Engineer: The target is a bacterial plasmid stabilization system protein.

Target sequence: MIVEFRKSFEKDLSKIKDETILQRIQKVIEEVENAENIGELSNIKKLKTDGDYYRIRVGDYRIGLKISDNIFVFIRALPRKDIYRYFP

Starting binder: MSRKEKAREELLRLFREYKDEVTRKLEEIAKKDIRLYLIAGILWGKMVEASKAGKLEEYVNRMTERNLESLIEDVKEVLQ

The two are predicted to dock like this:
């Protein structure tokens, strides 16, 4: 799958202190890029909002994504407590 | 030539000219702080892998314009 990264995602990553979470996020990015379809991805859910917004669970963090024209756009990487407040 | 095609050609030029230097610098930066250039490291590492498989242009052709431009910016910053 084709991936794209917004500056907000890069900024969120810069705030994460836990290197284990960062390594797991790195692996999730690689899994998304290597996947042939969304069904191959674990821990992904579609949000109830308008639009094709999804989240992937990574420990206590959530990755906020938009899927558009087979492009997975990584938008946010936030703690679970914050993702549904600030994403999309 | 489109903006996206110009970006592809620029990234390929940077890779051909600076592959080893950029790879080494990104690895050294990551050792000090995994957060710095994490996305650039992922994308550049994929380019290195694709190059070894003879598929560099194929990989770069699939990149979005946003990823192309962001990676070019980061590579130039690492090189300065």
């Amino acid at each position: 799958m084709i991936v794209e990264f917004r500056k907000s995602f890069e900024k969120d990553l810069s705030k994460i202190k836990d290197e284990t979470i960062l390594q797991r996020i790195q692996k999730v990015i690689e899994e998304v890029e290597n996947a042939e379809n969304i069904g191959e991805l674990s821990n992904i859910k579609k949000l109830k909002t308008d639009g094709d917004y999804y989240r992937i669970r990574v420990g206590d963090y959530r990755i906020g994504l938009k899927i558009s024209d087979n492009i997975f756009v990584f938008i946010r990487a936030l703690p679970r407590k914050d993702i549904y407040r600030y994403f999309p | 030539m489109s903006r996206k095609e110009k970006a592809r050609e620029e990234l390929l030029r940077l890779f051909r000219e600076y592959k080893d230097e950029v790879t080494r610098k990104l690895e050294e930066i990551a050792k000090k702080d995994i957060r710095l250039y994490l996305i650039a490291g992922i994308l550049w590492g994929k380019m290195v892998e694709a190059s070894k498989a003879g598929k560099l242009e194929e990989y770069v052709n699939r990149m979005t314009e946003r990823n192309l431009e962001s990676l070019i910016e980061d590579v130039k910053e690492v090189l300065q």

Analyst: Every structure and binding outcome here is computed, not measured.

Engineer: The first round is N67H. The binder's N67, in helix 4, hydrogen-bonds to the backbone of target V3. What happens?

Analyst: Predicted binding is much weaker, and the model cannot place the binder reliably. The histidine ring may fit poorly where an amide meets the target's strand. The starting design remains the template, the best so far, on which each round builds.

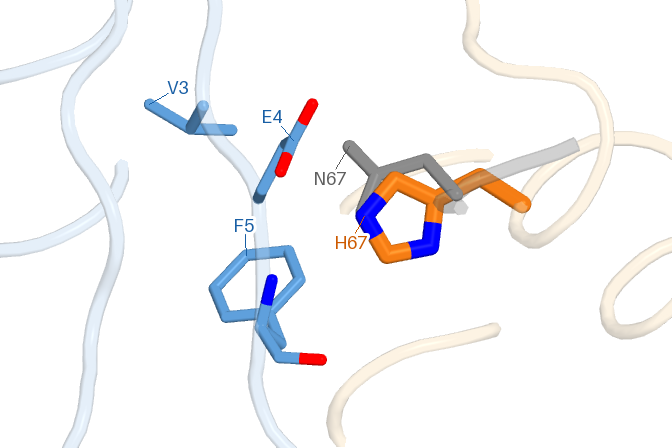
N67H beside target V3, E4 and F5, with the old side chain gray, the new one orange and target residues blue. The close-ups each come from a single predicted structure, whose polar contacts are dashed; some don't hold up in repeat predictions, and the text doesn't count them.

Engineer: What about R3E, at a helix 1 position with no steady target contact?

Analyst: Predicted binding is essentially unchanged. Glutamate makes no lasting contact either, which probably explains the tolerance. The template keeps R3.

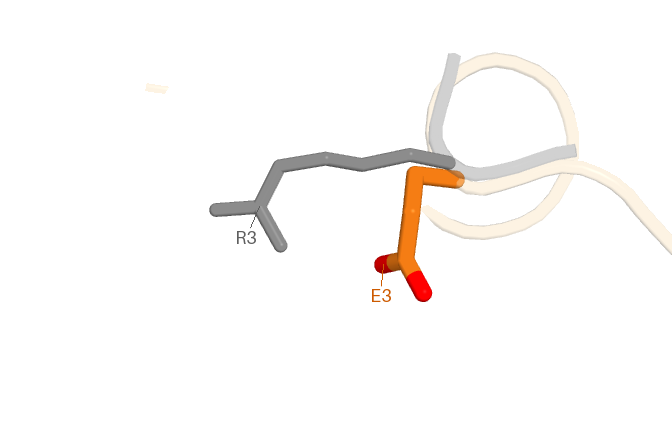
R3E, with no target residue near enough to draw.

Engineer: K46R changes a helix 2 lysine that rests against target E33 and hydrogen-bonds to N34.

Analyst: Predicted affinity rises. Arginine keeps the N34 bond and forms a salt bridge with E33, perhaps because its broad, charged tip can serve both partners. K46R enters the template.

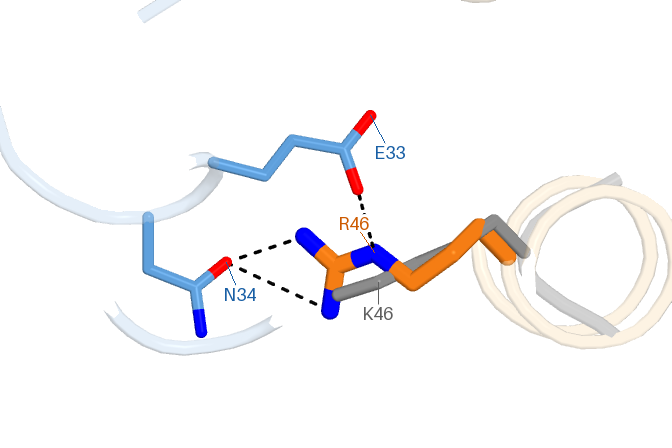
K46R with target E33 and N34.

Engineer: Next is R35V+R46V+N67E. Binder R35 touches target S14, K17 and L22 and bonds to the I16 and K17 backbones. R46 holds target E33 and N34, while N67 now bonds to the V3 and F5 backbones.

Analyst: The set is predicted to be severely damaging, leaving no dependable bound structure. Valine side chains cannot replace arginine's hydrogen bonds, and glutamate lacks asparagine's donor group, so any of them could contribute.

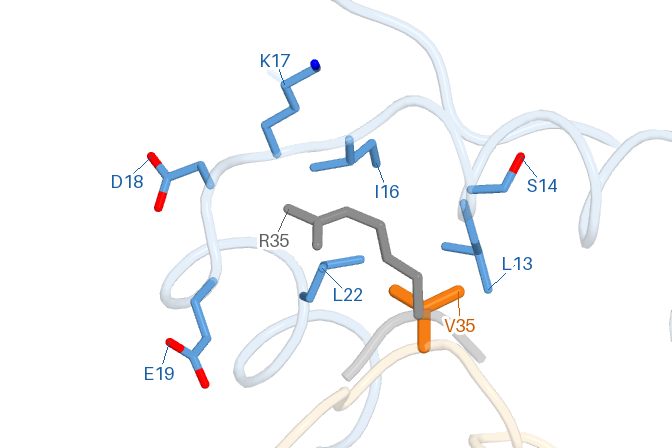
R35V near target S14, I16, K17 and L22.

Engineer: And I39V+R46M+R62E? Binder I39 nestles against target F5, F9, E10 and L13, R46 pairs with E33 and N34, and R62 grazes I2.

Analyst: Predicted binding is reduced. V39 loses target F9 and L13, while M46 touches E30 and E33 without the polar bonds. E62 settles against target I2, and binder Y59 loses its bond to E33. Poorer hydrophobic filling and lost polar pairing are both plausible causes.

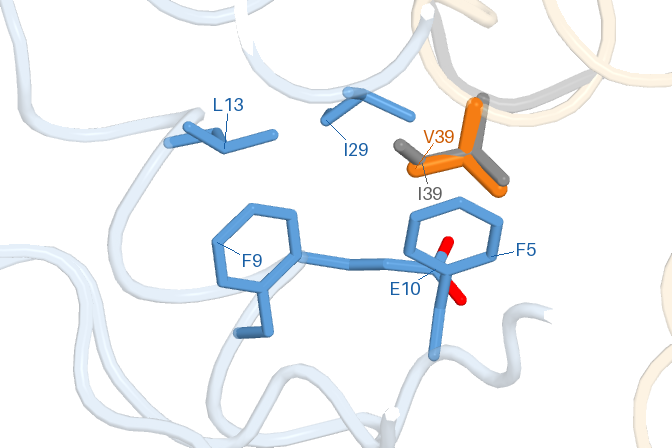
I39V among target F5, F9, E10 and L13.

Engineer: N67Q lengthens the amide that bonds to the backbones of target V3 and F5. How does it fare?

Analyst: Predicted affinity falls sharply. Q67 retains only the V3 bond, and binder T64 loses target E4 and I71. In this template, the extra length may displace the neighboring loop.

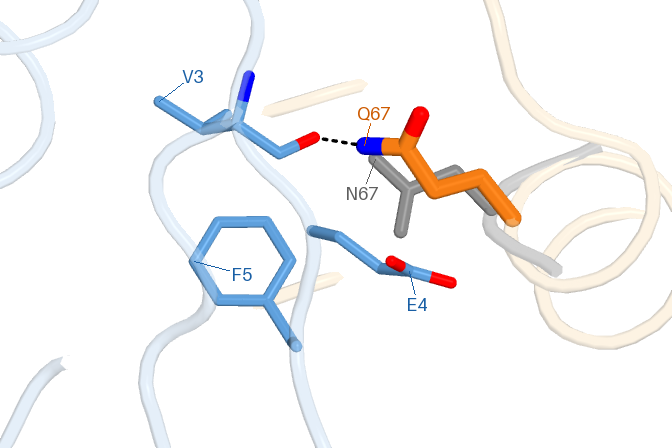
N67Q alongside target V3, E4 and F5.

Engineer: T64W alters that loop, where threonine hydrogen-bonds to target E4 and lies against E4 and I71.

Analyst: The variant is predicted to bind far more weakly, and its placement is uncertain. Tryptophan is probably too bulky here, and it also removes the hydroxyl.

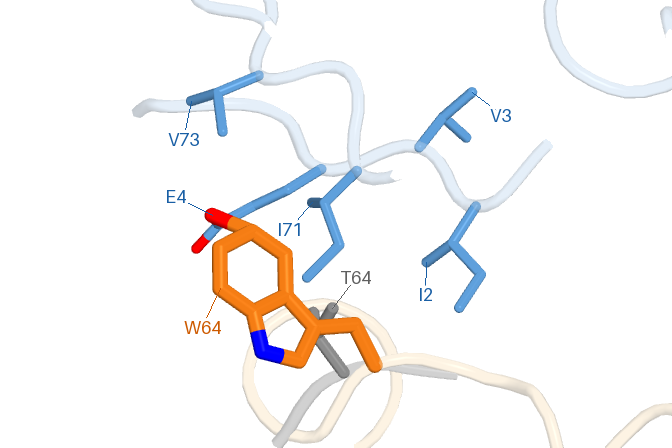
T64W near target I2, E4 and I71.

Engineer: What of I39M, where the binder's isoleucine meets target F5, F9, E10 and L13?

Analyst: Predicted binding is greatly reduced. Methionine keeps those partners and adds target I29, though binder T64 loses I71. The contacts hardly explain so large a drop. Together with the valine variant, it suggests that isoleucine's particular size and shape matter.

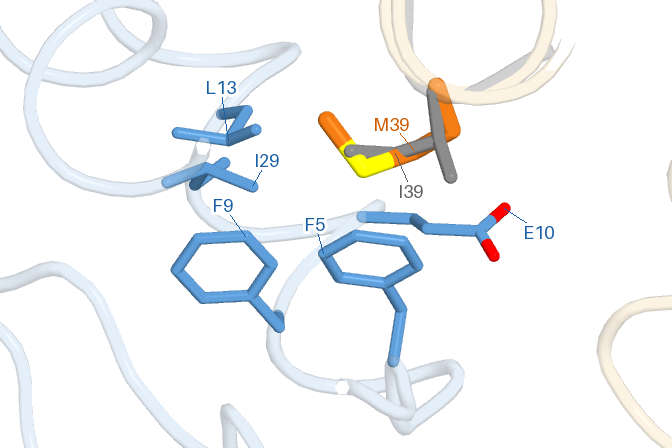
I39M among target F5, F9, L13 and I29.

Engineer: R35K keeps the charge of the loop arginine that touches target S14, K17 and L22 and bonds to the I16 and K17 backbones.

Analyst: Predicted binding is much weaker. Lysine touches only target S14, and binder R46 loses its N34 bond, despite some new contacts elsewhere. The target's loop seems to need arginine's spread of hydrogen-bond donors, beyond charge alone.

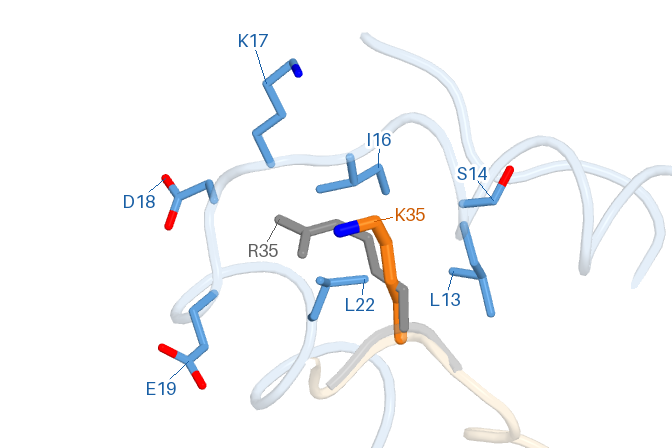
R35K near target S14, I16, K17 and L22.

Engineer: How about R62W, where the helix 3 arginine only brushes target I2?

Analyst: Predicted affinity falls steeply. Tryptophan also just skims target I2, and binder R46 loses its bond to N34. These small changes leave the size of the loss unexplained.

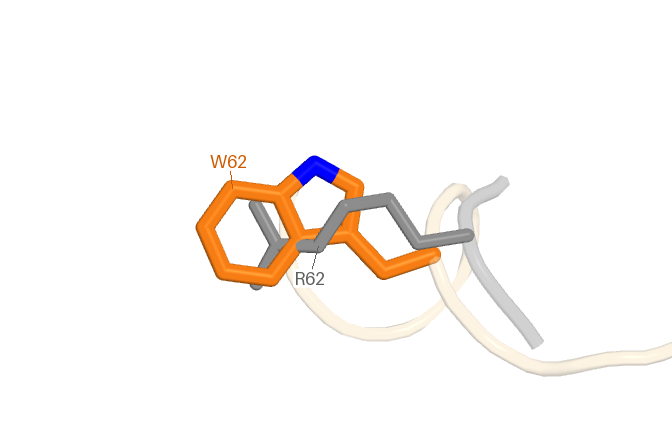
R62W, with no target residue within drawing range.

Engineer: Now R24K+A40F+R46K. Binder R24 and A40 have no stable target partners, while R46 engages E33 and N34.

Analyst: This design is predicted to bind more weakly. K24 and F40 stay out of contact, K46 bridges to target E33 but misses N34, and binder I34 loses L22. That fits the earlier preference for arginine at 46, although the other substitutions may contribute.

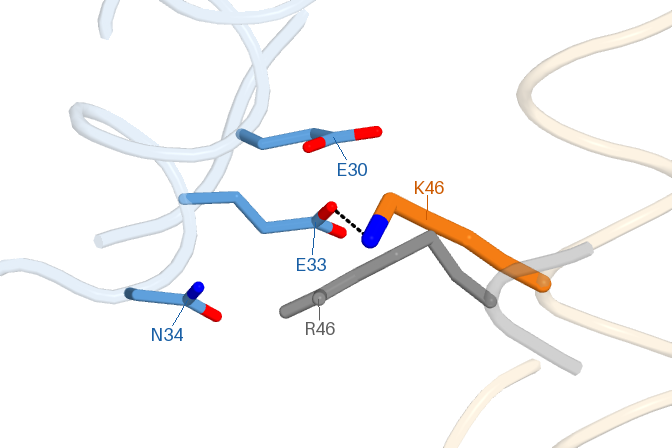
R46K with target E30, E33 and N34.

Engineer: Y59A removes a helix 3 tyrosine that leans on target E33 and hydrogen-bonds to it.

Analyst: It is predicted to be damaging. Alanine no longer reaches the target, and binder R46 loses its N34 bond, though binder L38 gains contact with Q26. Tyrosine probably helps organize this polar patch. The template still carries only K46R.

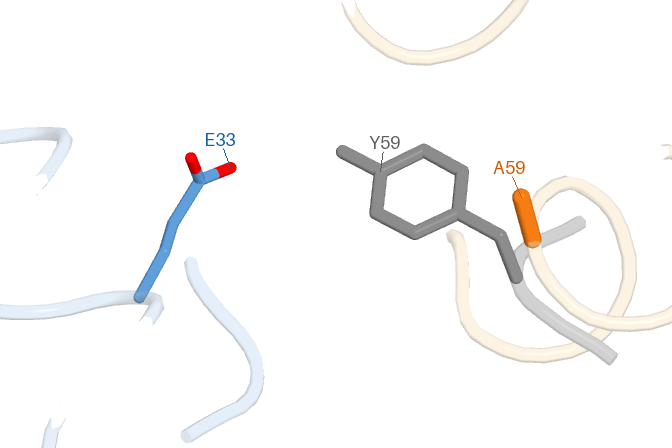
Y59A opposite target E33.

Engineer: Then comes Y37F+L38F+N67Q. Binder Y37 has no steady contact, L38 lightly brushes target L13, L22 and Q26, and N67 bonds to the V3 and F5 backbones.

Analyst: Predicted binding is much stronger, and all three join the template. F38 sits firmly against target L13, L22 and Q26, F37 stays uninvolved, and Q67 touches F5 and bonds to its backbone. The larger ring at 38 plausibly fills a mostly hydrophobic gap, but no variant isolates it. N67Q alone is predicted to be very damaging, so its effect appears to depend on context.

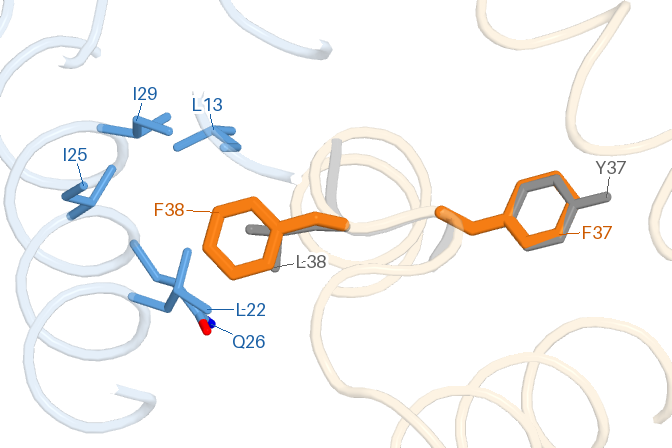
L38F and Y37F, with target L13, L22 and Q26.

Engineer: What about I34K+T64S+V78I? Binder I34 contacts target E19 and L22, T64 touches and bonds to E4, and V78 has no regular partner.

Analyst: Predicted affinity falls. K34 adds target Q23, S64 loses the E4 hydrogen bond, and I78 remains out of contact. Binder R35 trades its bonds to the I16 and K17 backbones for the S14 backbone. Disturbing either binder loop could account for the loss.

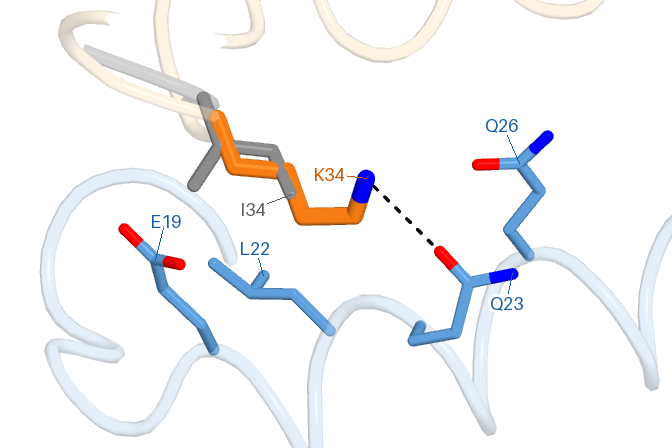
I34K near target E19, L22 and Q23.

Engineer: R66D+Q67D+S70E changes helix 4. R66 lies against target E4 and near the positive R6, Q67 holds F5, and S70 grazes E10.

Analyst: Predicted binding is drastically reduced, with no trustworthy arrangement of the complex. The added acids may be repelled by target E4 and E10, outweighing any relief near R6.

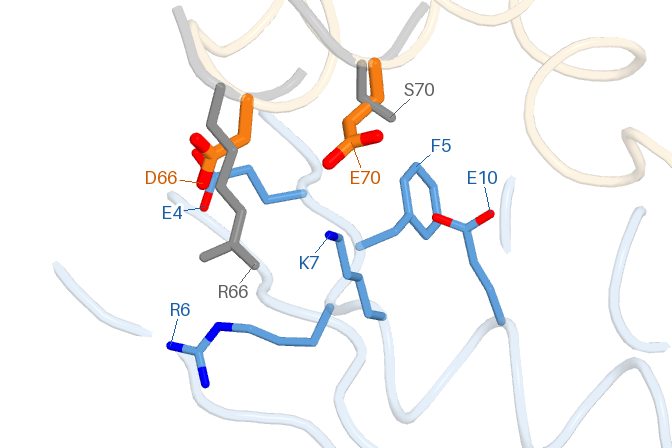
R66D and S70E laid onto the earlier design's pose, near target E4, R6 and E10.

Engineer: And S51K, at a helix 2 serine without lasting target contact?

Analyst: It is predicted to be highly damaging. Lysine also lacks a target partner, and binder T64 no longer rests against E4. An indirect effect is possible, but the contacts offer no clear cause.

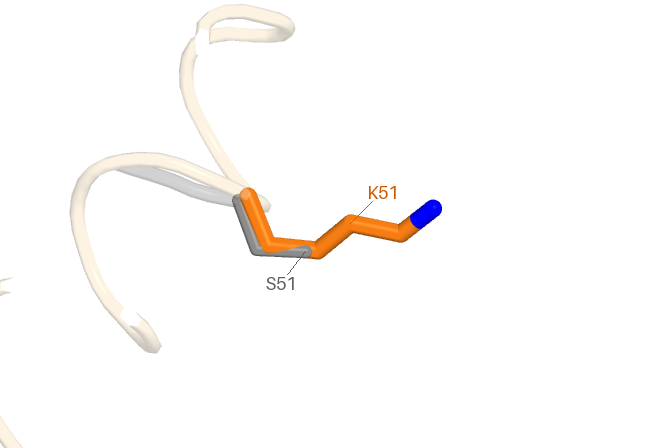
S51K, with no target residue close enough to show.

Engineer: L36K replaces a loop leucine that likewise has no steady target contact.

Analyst: Predicted binding is improved, and L36K joins the template. Lysine makes no steady contact either, so the interface does not explain the gain. A charged side chain may simply suit this loop better.

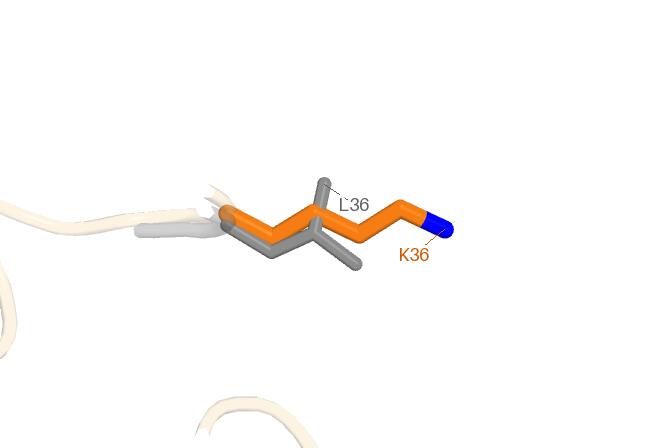
L36K, with no target residue in drawing distance.

Engineer: What does L43M+R46K+Q67D do? Binder L43 touches target F5, R46 engages E30, E33 and N34, and Q67 contacts F5 and its backbone.

Analyst: Predicted binding is weaker, so the template stands. M43 keeps target F5, and D67 keeps the backbone bond while leaning on E4, but K46 scarcely reaches its partners. Losing arginine's bonds and placing an acid beside target E4 may both matter.

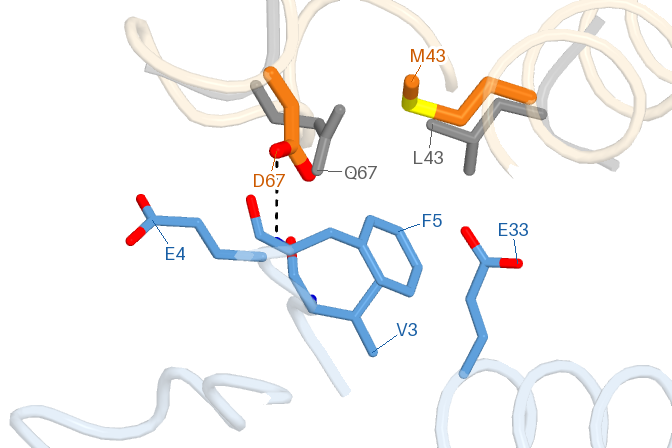
Q67D and L43M, with target V3, E4, F5 and E33.

Engineer: Which design is best overall?

Analyst: The one carrying L36K+Y37F+L38F+K46R+N67Q. It is predicted to bind far more tightly than the start, with a confidently modelled interface.

Final binder: MSRKEKAREELLRLFREYKDEVTRKLEEIAKKDIRKFFIAGILWGRMVEASKAGKLEEYVNRMTERQLESLIEDVKEVLQ

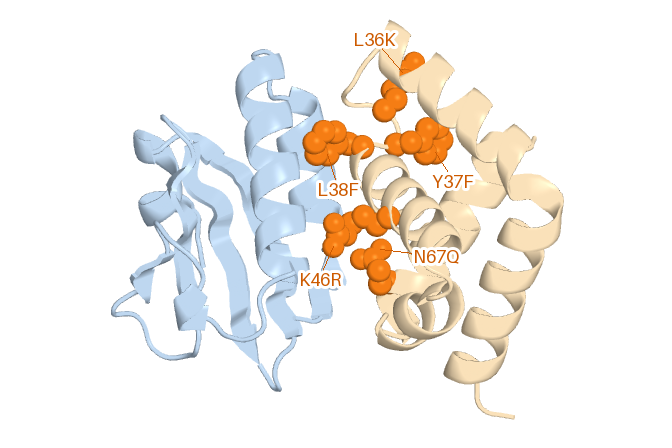
The final complex, with the target pale blue, the binder pale orange and side chains that differ from the start as orange spheres.

Engineer: What does this target want from a binder?

Analyst: The predictions favor a closely fitted hydrophobic center, with isoleucine at binder 39 against target F5, F9 and L13. Phenylalanine at 38 meets L13, L22 and Q26, though its support comes only from a combined change. Binder I34, I42 and L43 extend that surface.

Around it, they favor arginine at 35 for the target's I16 and K17 backbones, arginine at 46 for E33 and N34, and tyrosine at 59 for E33. Along the target's first strand, they favor threonine at 64 for E4 and an amide at 67 for the backbone, with glutamine succeeding only alongside F37 and F38.

They argue against lysine in place of either anchoring arginine, methionine at 39, tryptophan at 62 or 64, histidine at 67, and added acids facing target E4 and E10. Positions outside the interface need checking too, since lysine is predicted to be advantageous at binder 36 and highly damaging at 51.